Q: The target is a DUF1652 domain-containing protein from Pseudomonas, possibly just one domain of it, with this sequence: MYSKADIQRVLETAFLPSKCECVIGANDSFSVKLFNPESADVELYIAAIPLSELSTSRSIARLVLSLKEQRDLMGKMELSMKRLG

The starting design is a 66-residue minibinder: QRYPTYLSSRERERLFRALARAVGRSPEEVERRYREIAERKDGDRMSLADFVALFEELIRERRRRQ

This is the structural model for those sequences.
Amino acid sequence: MYSKADIQRVLETAFLPSKCECVIGANDSFSVKLFNPESADVELYIAAIPLSELSTSRSIARLVLSLKEQRDLMGKMELSMKRLG
Amino acid sequence: QRYPTYLSSRERERLFRALARAVGRSPEEVERRYREIAERKDGDRMSLADFVALFEELIRERRRRQ
Repeated sequence: MYSKADIQRVLETAFLPSKCECVIGANDSFSVKLFNPESADVELYIAAIPLSELSTSRSIARLVLSLKEQRDLMGKMELSMKRLG
Repeated sequence: QRYPTYLSSRERERLFRALARAVGRSPEEVERRYREIAERKDGDRMSLADFVALFEELIRERRRRQ
């Protein structure tokens, strides 16, 4: 079982140089915010995943991949909109 | 496994303006169309999936006008 601090450290490291803020609530829910490095505003966030879903290195790796894929998708759409506009 | 992500209000507004420019519509119309997609889901939160759906719909409508 990974500690809350270990999960936080893995996520914050995985997204460098982008800032990642991770919060584990009193009811063992997990939330993460990814910040836009240029604006310092929150770009994307996940609300309230049960911490029990992050019990293995495999589940944590899946979360990291999911977030990266969704951020990549957002970037592709922004490029498409720029080209059309 | 998929973990839904949500757009912040600032990023949503920025993306609405970008999409409006791309499809030749007002940001107000884009926001109205967004609310139609989001009305039965997470209240004020817009997932990236909802934005993808909005993007695809408005791009499709742009093609039909051409």

How does it sit on the target?

A: Nothing here has been made or tested, so every structure and outcome is a prediction. The binder's opening loop runs along the target strand from Glu43 to Ile46, with a backbone hydrogen bond between binder Tyr6 and target Tyr45. Its first and third helices cover a helical, largely nonpolar target surface that includes Leu73, Met77 and Met81. Binder Arg10 and Arg14 form salt bridges with target Asp41 and Glu78.

Q: In the binder's opening loop, Gln1 grazes target Arg62, while Tyr3 packs against target Ile49 and Leu63. What does Q1P/Y3F do?

A: The mutant is expected to be a stronger binder and becomes the best design so far. Pro1 makes no lasting contact. Phe3 keeps the old partners and adds target Arg62 and Ser66. Shedding the hydroxyl may suit this greasy patch, though proline could also contribute.

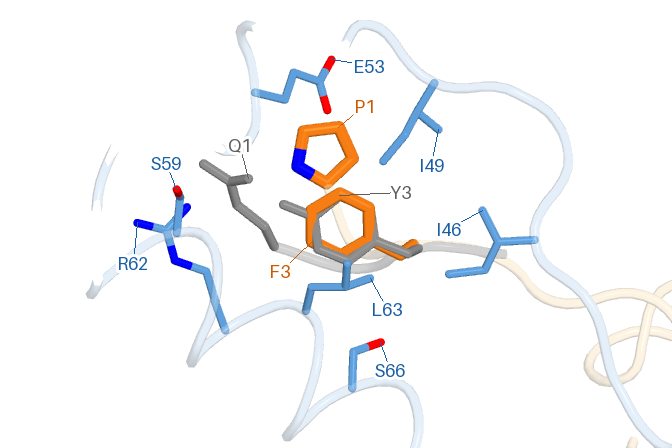
Q1P/Y3F near target Ile49, Arg62, Leu63 and Ser66, with old side chains gray, new ones orange and target residues blue. In every panel, a dashed line is a polar contact in that particular model; the description keeps to bonds found in a majority of the models.

Q: What about F3Y/Y6K/L15I? It restores that hydroxyl, replaces Tyr6 against target Tyr45 and Ala47, and alters first-helix Leu15 against target Met74 and Glu78.

A: A much weaker binder is expected, with no reliable placement on the target. The starting design accommodates Tyr3, so suspicion falls on Lys6 or on Ile15, whose branching near the backbone may disturb helix packing.

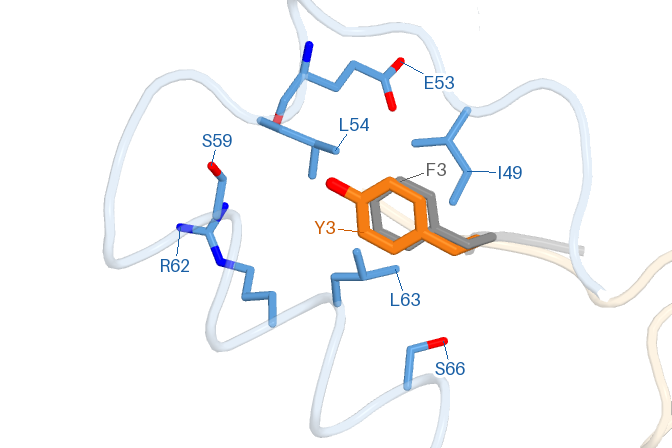
F3Y beside target Ile49, Arg62 and Leu63.

Q: Binder Glu11, in the first helix, touches target Glu43 and lies near Glu78. Third-helix Phe55 rests on target Met77, Ser80 and Met81. How does E11A/F55Y fare?

A: It is expected to be a stronger binder and takes over as the best design so far. Ala11 still touches Glu43, and Tyr55 hydrogen-bonds to Ser80. Target Glu43 also gains a salt bridge with binder Arg14 and a backbone hydrogen bond with binder Ser8. Removing a negative charge from acidic surroundings plausibly helps, but the two changes are not separated.

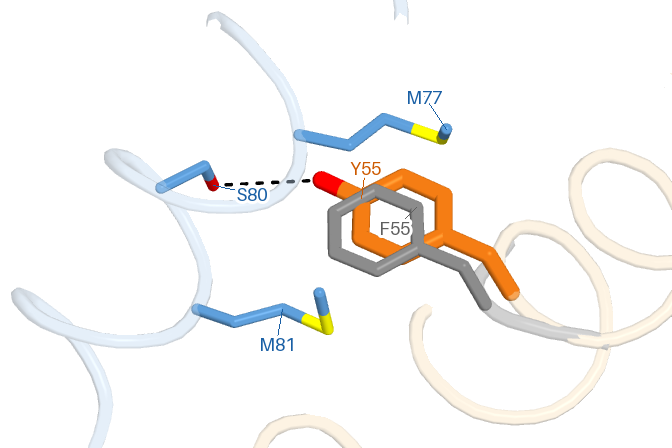
F55Y with target Met77, Ser80 and Met81.

Q: Y6Q/V52I changes the loop residue paired with target Tyr45 and a third-helix valine on target Leu73 and Met77. What happens?

A: Predicted binding is about the same, so neither change is kept. Both new residues retain their partners. Backbone pairing needs no aromatic ring, which may explain why glutamine serves.

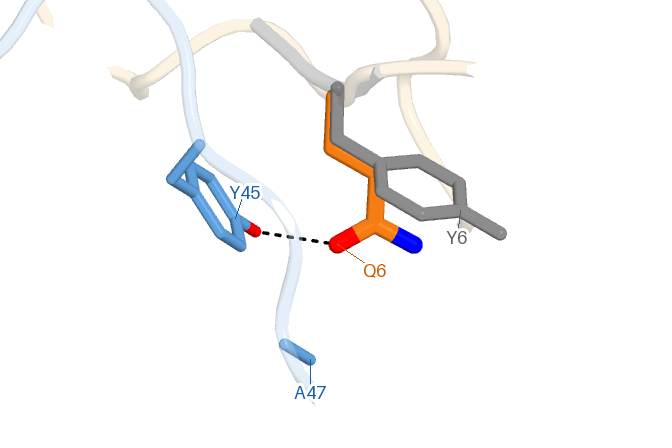
Y6Q beside target Tyr45 and Ala47.

Q: And F51R/V52I, which repeats that valine change and replaces the neighboring Phe51, packed on target Met77 and Met81?

A: This mutant is expected to be a far weaker binder, and no convincing complex emerges. Ile52 is tolerated in the previous mutant, so arginine is the likely cause, perhaps because it buries a charge among nonpolar side chains.

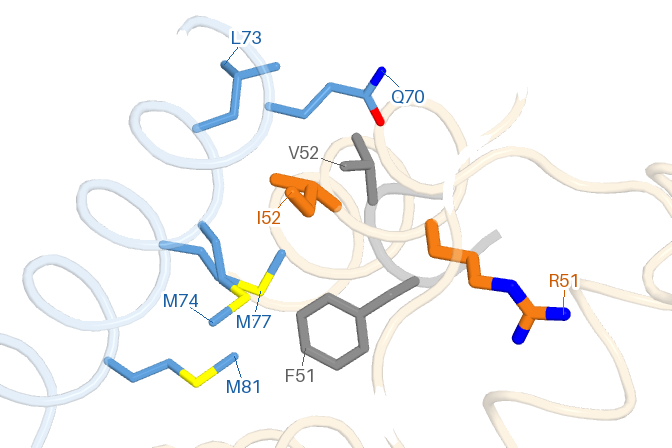
F51R/V52I near target Leu73, Met77 and Met81.

Q: Binder Leu7 touches target Met74 from the loop, and Arg10 forms its salt bridge with target Asp41. What comes of L7F/R10E?

A: No real difference in binding is expected, and the best design so far stands. Phe7 adds target Leu44, while Glu10 loses steady contact. Either the salt bridge matters little or the extra packing offsets its loss.

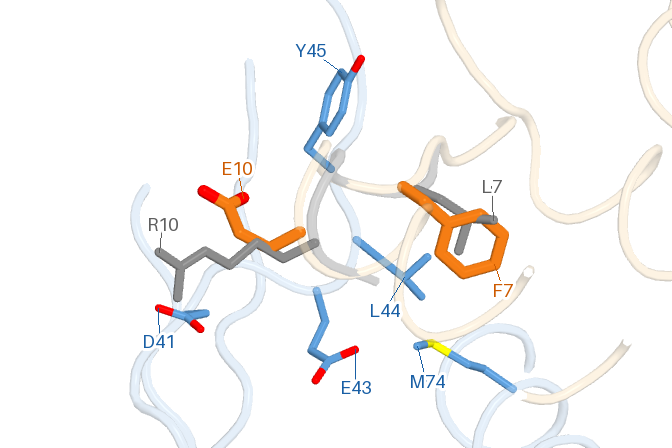
L7F/R10E near target Asp41, Leu44 and Met74.

Q: Binder Ser8 hydrogen-bonds to the backbones of target Val42 and Glu43. In the third helix, Leu48 touches target Gln70 and Arg62 touches target Leu84. What about S8G/L48F/R62Y?

A: A stronger binder is expected, making this the best design so far. Phe48 nestles among target Leu44, Gln70, Leu73, Met74 and Met77. Gly8 keeps the backbone bond to Glu43 and Tyr62 stays on Leu84, though binder Arg10 loses its salt bridge. Filling a mostly nonpolar pocket with the ring is the likeliest benefit, although no mutant isolates it.

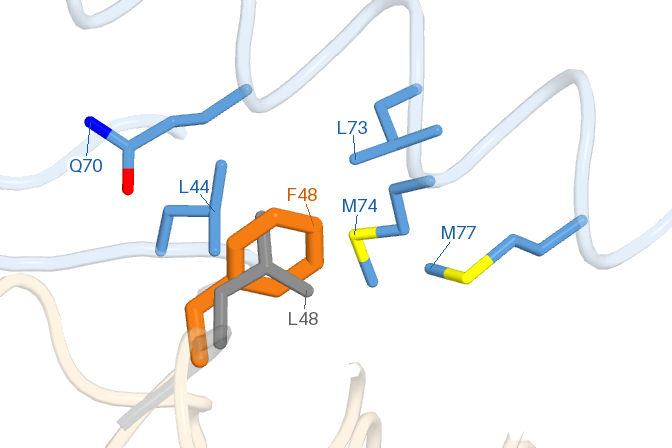
L48F among target Leu44, Gln70, Leu73, Met74 and Met77.

Q: Y55F/Y62H alters the tyrosine bonded to target Ser80 and the one on target Leu84. What is the effect?

A: Expected binding holds level, and both tyrosines stay. Phe55 still covers target Met77 and Met81 without the hydrogen bond, and His62 makes no steady contact. Both lost interactions seem dispensable, suggesting that E11A matters more than F55Y in the earlier gain.

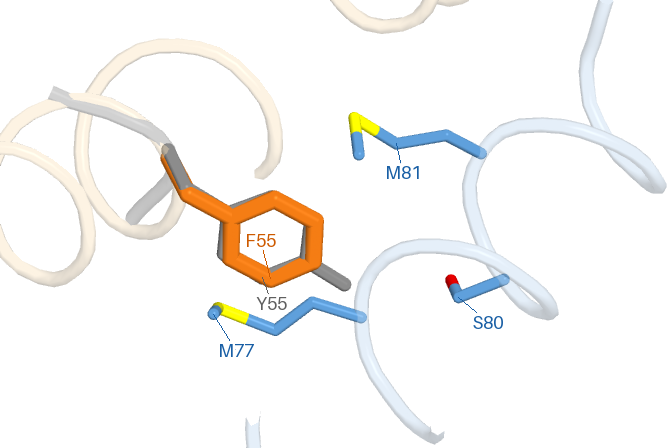
Y55F with target Met77, Ser80 and Met81.

Q: Binder Phe3 now lies on target Pro50 and Glu53, Ala11 touches target Glu43, and second-helix Glu31 has no steady partner. How does F3P/A11H/E31R compare?

A: It is expected to bind about equally well and is not adopted. Pro3 meets target Ile46, His11 adds target Met74, and Arg31 stays clear. Binder Arg14 trades its glutamate partners for target Asp41. These edge contacts appear adaptable.

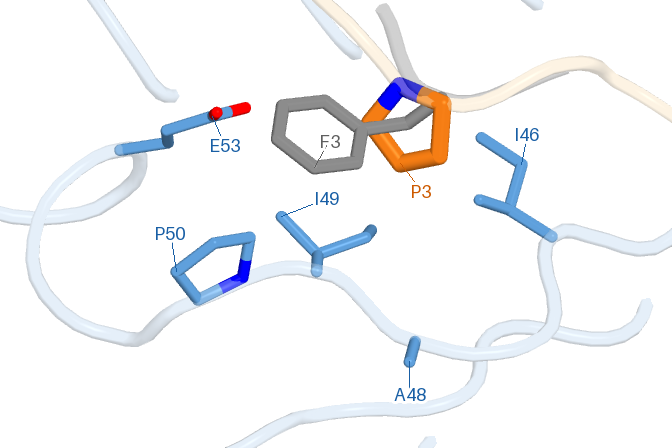
F3P near target Ile46, Pro50 and Glu53.

Q: What about A18M/Y55F, which enlarges a first-helix alanine on target Met81 and again removes the hydroxyl bonded to target Ser80?

A: Predicted binding is essentially unchanged, so neither is retained. Met18 additionally reaches target Glu78 and Lys82, while Phe55 keeps its methionine contacts. Those charged neighbors probably offer a nonpolar side chain little.

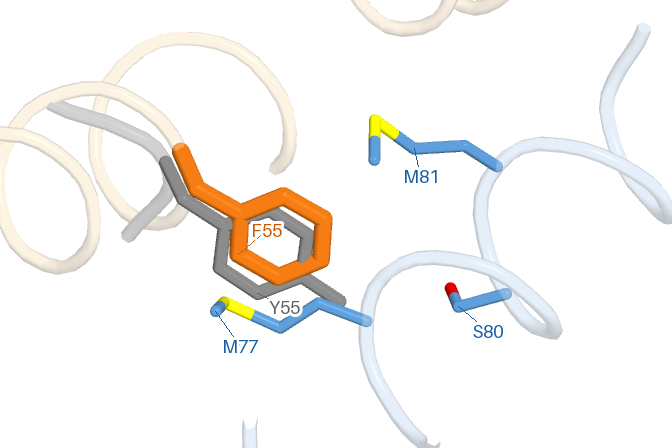
Y55F against target Met77, Ser80 and Met81.

Q: Binder Leu7 rests on target Met74, Gly8 pairs with target Glu43, and first-helix Ala22 touches target Met81. What does L7M/G8Y/A22P do?

A: The mutant is expected to be a much weaker binder, with no dependable pose. Proline may break the helix, or tyrosine may crowd the target strand; the causes cannot be separated.

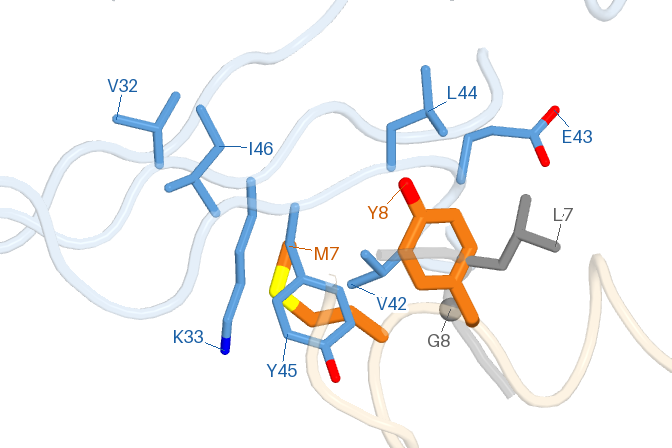
L7M/G8Y overlaid on the earlier design's pose, beside target Val42, Glu43 and Leu44.

Q: L7I/R45P changes that same leucine and a binder loop arginine lying against target Tyr45. What follows?

A: Similar binding is expected, leaving the best design so far in place. Ile7 only brushes the target strand and Met74, and Pro45 has no lasting partner. Neither original contact looks essential.

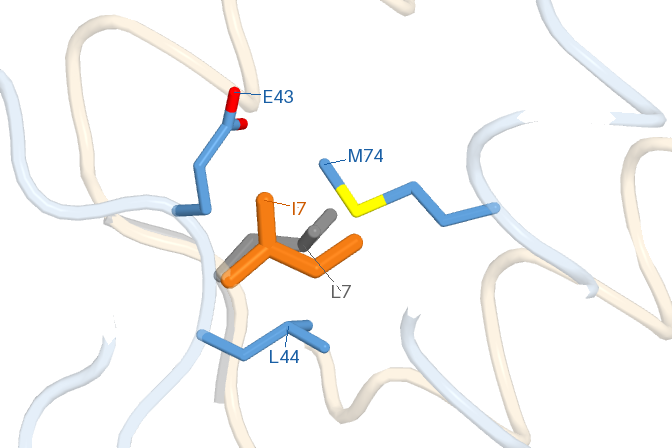
L7I near target Glu43, Leu44 and Met74.

Q: And F3Q/R10N/F51V? Binder Phe3 touches target Pro50 and Glu53, Arg10 touches target Asp41, and Phe51 touches target Met77.

A: It is expected to be neither a stronger nor a weaker binder, and is set aside. Gln3 skims the surface, Asn10 hydrogen-bonds to Asp41, and Val51 loses steady contact. Position 51 apparently tolerates a smaller nonpolar residue far better than a charge.

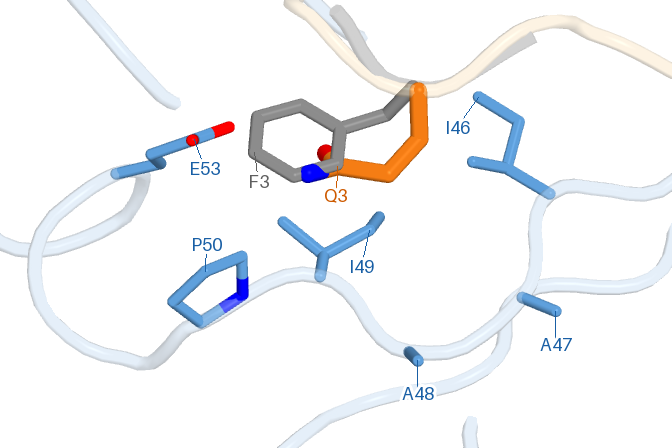
F3Q near target Ile46, Ile49, Pro50 and Glu53.

Q: Binder Arg2 has no steady partner, Arg45 lies on target Tyr45, and Tyr55 spans target Met77, Ser80 and Met81. How does R2P/R45G/Y55F fare?

A: A weaker binder is expected. Pro2 and Gly45 make no steady contact, and binder Phe48, Phe51 and Phe55 all lose target Met77. Since Y55F is tolerated elsewhere, the loop changes are more suspect; a flexible glycine might let the third helix shift.

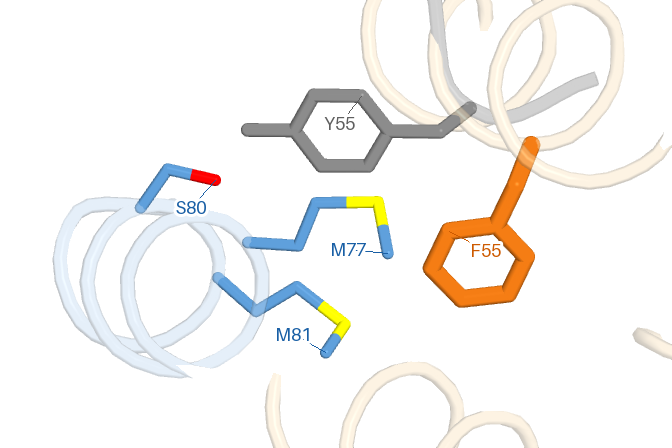
Y55F near target Met77, Ser80 and Met81.

Q: Y6F/L19Y/F48Q alters the residue paired with target Tyr45, a first-helix leucine on target Met81, and the ring in the pocket. What is predicted?

A: The mutant is expected to be a weaker binder. Phe6 and Tyr19 keep their partners. Gln48 hydrogen-bonds to the backbone of target Gln70 but loses Leu73, Met74 and Met77. That bond probably cannot replace the nonpolar packing.

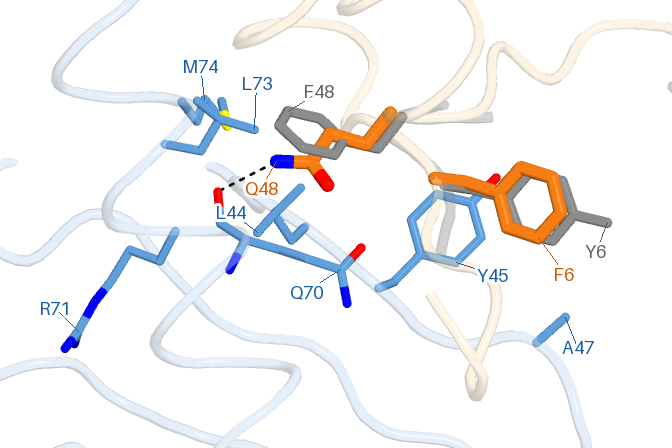
Y6F/F48Q near target Leu44, Tyr45, Gln70 and Met74.

Q: What about L7F/F48I, changing the leucine on target Met74 and the same pocket ring?

A: Here too the expectation is a weaker binder. Phe7 adds target Leu44, but Ile48 reaches only Leu44 and Gln70. With Phe7 tolerated earlier, the likely reason is that isoleucine, though nonpolar, underfills the pocket.

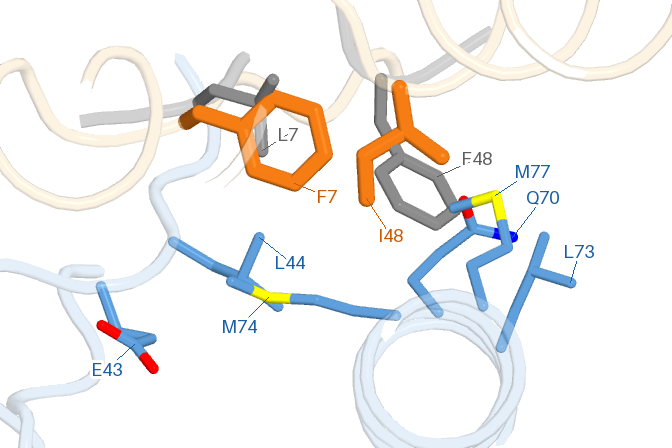
L7F/F48I near target Leu44, Gln70, Met74 and Met77.

Q: Binder Leu19 and Ala22 both touch target Met81, and Arg45 touches target Tyr45. What does L19A/A22W/R45K bring?

A: It is expected to be a weaker binder. Trp22 extends to target Leu84 and Gly85, while Ala19 and Lys45 barely reach their old partners. Tryptophan at the rim may not compensate for the packing lost with leucine.

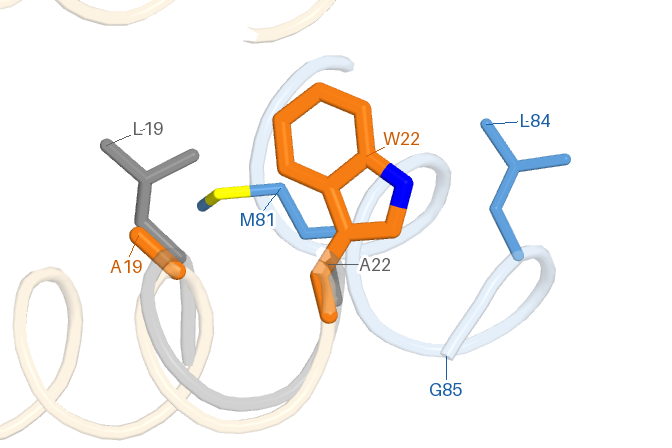
L19A/A22W beside target Met81, Leu84 and Gly85.

Q: F3L/F48W shrinks the ring on target Pro50 and Glu53 and enlarges the one in the pocket. How does that go?

A: Again a weaker binder is expected. Leu3 moves to target Ile46 and Ile49, and Trp48 keeps all of phenylalanine's partners, so the contacts give no clear explanation. Because position 3 accepts other residues, tryptophan may be too bulky.

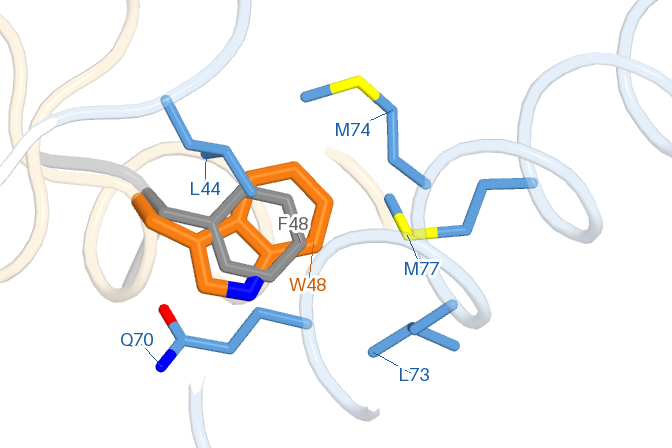
F48W among target Leu44, Gln70, Leu73, Met74 and Met77.

Q: In the third helix, Phe51 packs on target Met77 and Ile59 grazes target Leu84. What about F51Y/I59Y?

A: Expected binding hardly moves, so neither change is kept. Tyr51 stays on Met77, and Tyr59 packs on Leu84 and hydrogen-bonds to target Ser80. Extra contact at this edge seems to add little.

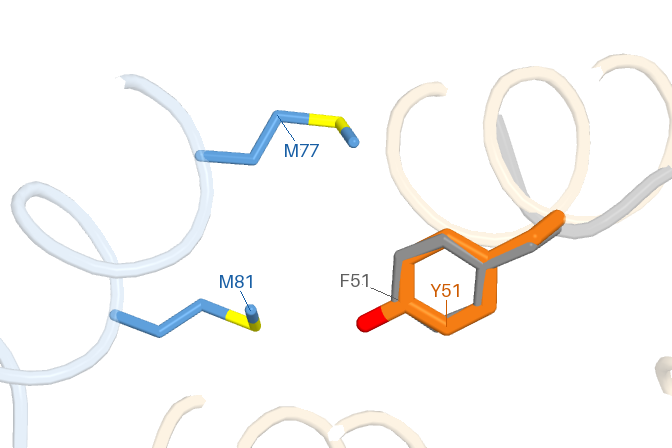
F51Y near target Met77 and Met81.

Q: Which design is best overall?

A: The one carrying Q1P/Y3F/S8G/E11A/L48F/F55Y/R62Y. It has a confidently predicted interface and is expected to be a much stronger binder than the starting design. Its sequence is: PRFPTYLGSRARERLFRALARAVGRSPEEVERRYREIAERKDGDRMSFADFVALYEELIREYRRRQ

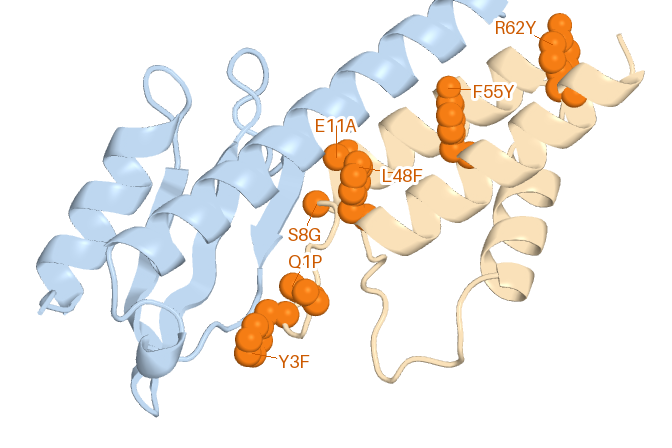
The final complex, with the target pale blue, the binder pale orange and side chains that differ from the start as orange spheres.

Q: What does this target want from a binder?

A: The predictions favor phenylalanine at binder position 48, filling the pocket of target Leu44, Gln70, Leu73, Met74 and Met77. Mutants with glutamine, isoleucine or tryptophan there are all expected to be weaker binders, though each carries other changes. Around it, they favor uncharged, mostly nonpolar side chains at binder positions 15, 19, 51, 52 and 55, covering the target's methionines.

They also favor backbone pairing from binder positions 6 and 8 to target Tyr45 and Glu43, with a small residue at 8. Near target Glu43 and Glu78, a non-acidic residue at binder position 11 is preferred, alongside Arg14. Binder positions 3, 7, 10 and 62 appear more forgiving.

The main things to avoid are probably a charge at binder position 51, proline within the first helix, and giving up central packing for contacts at the rim.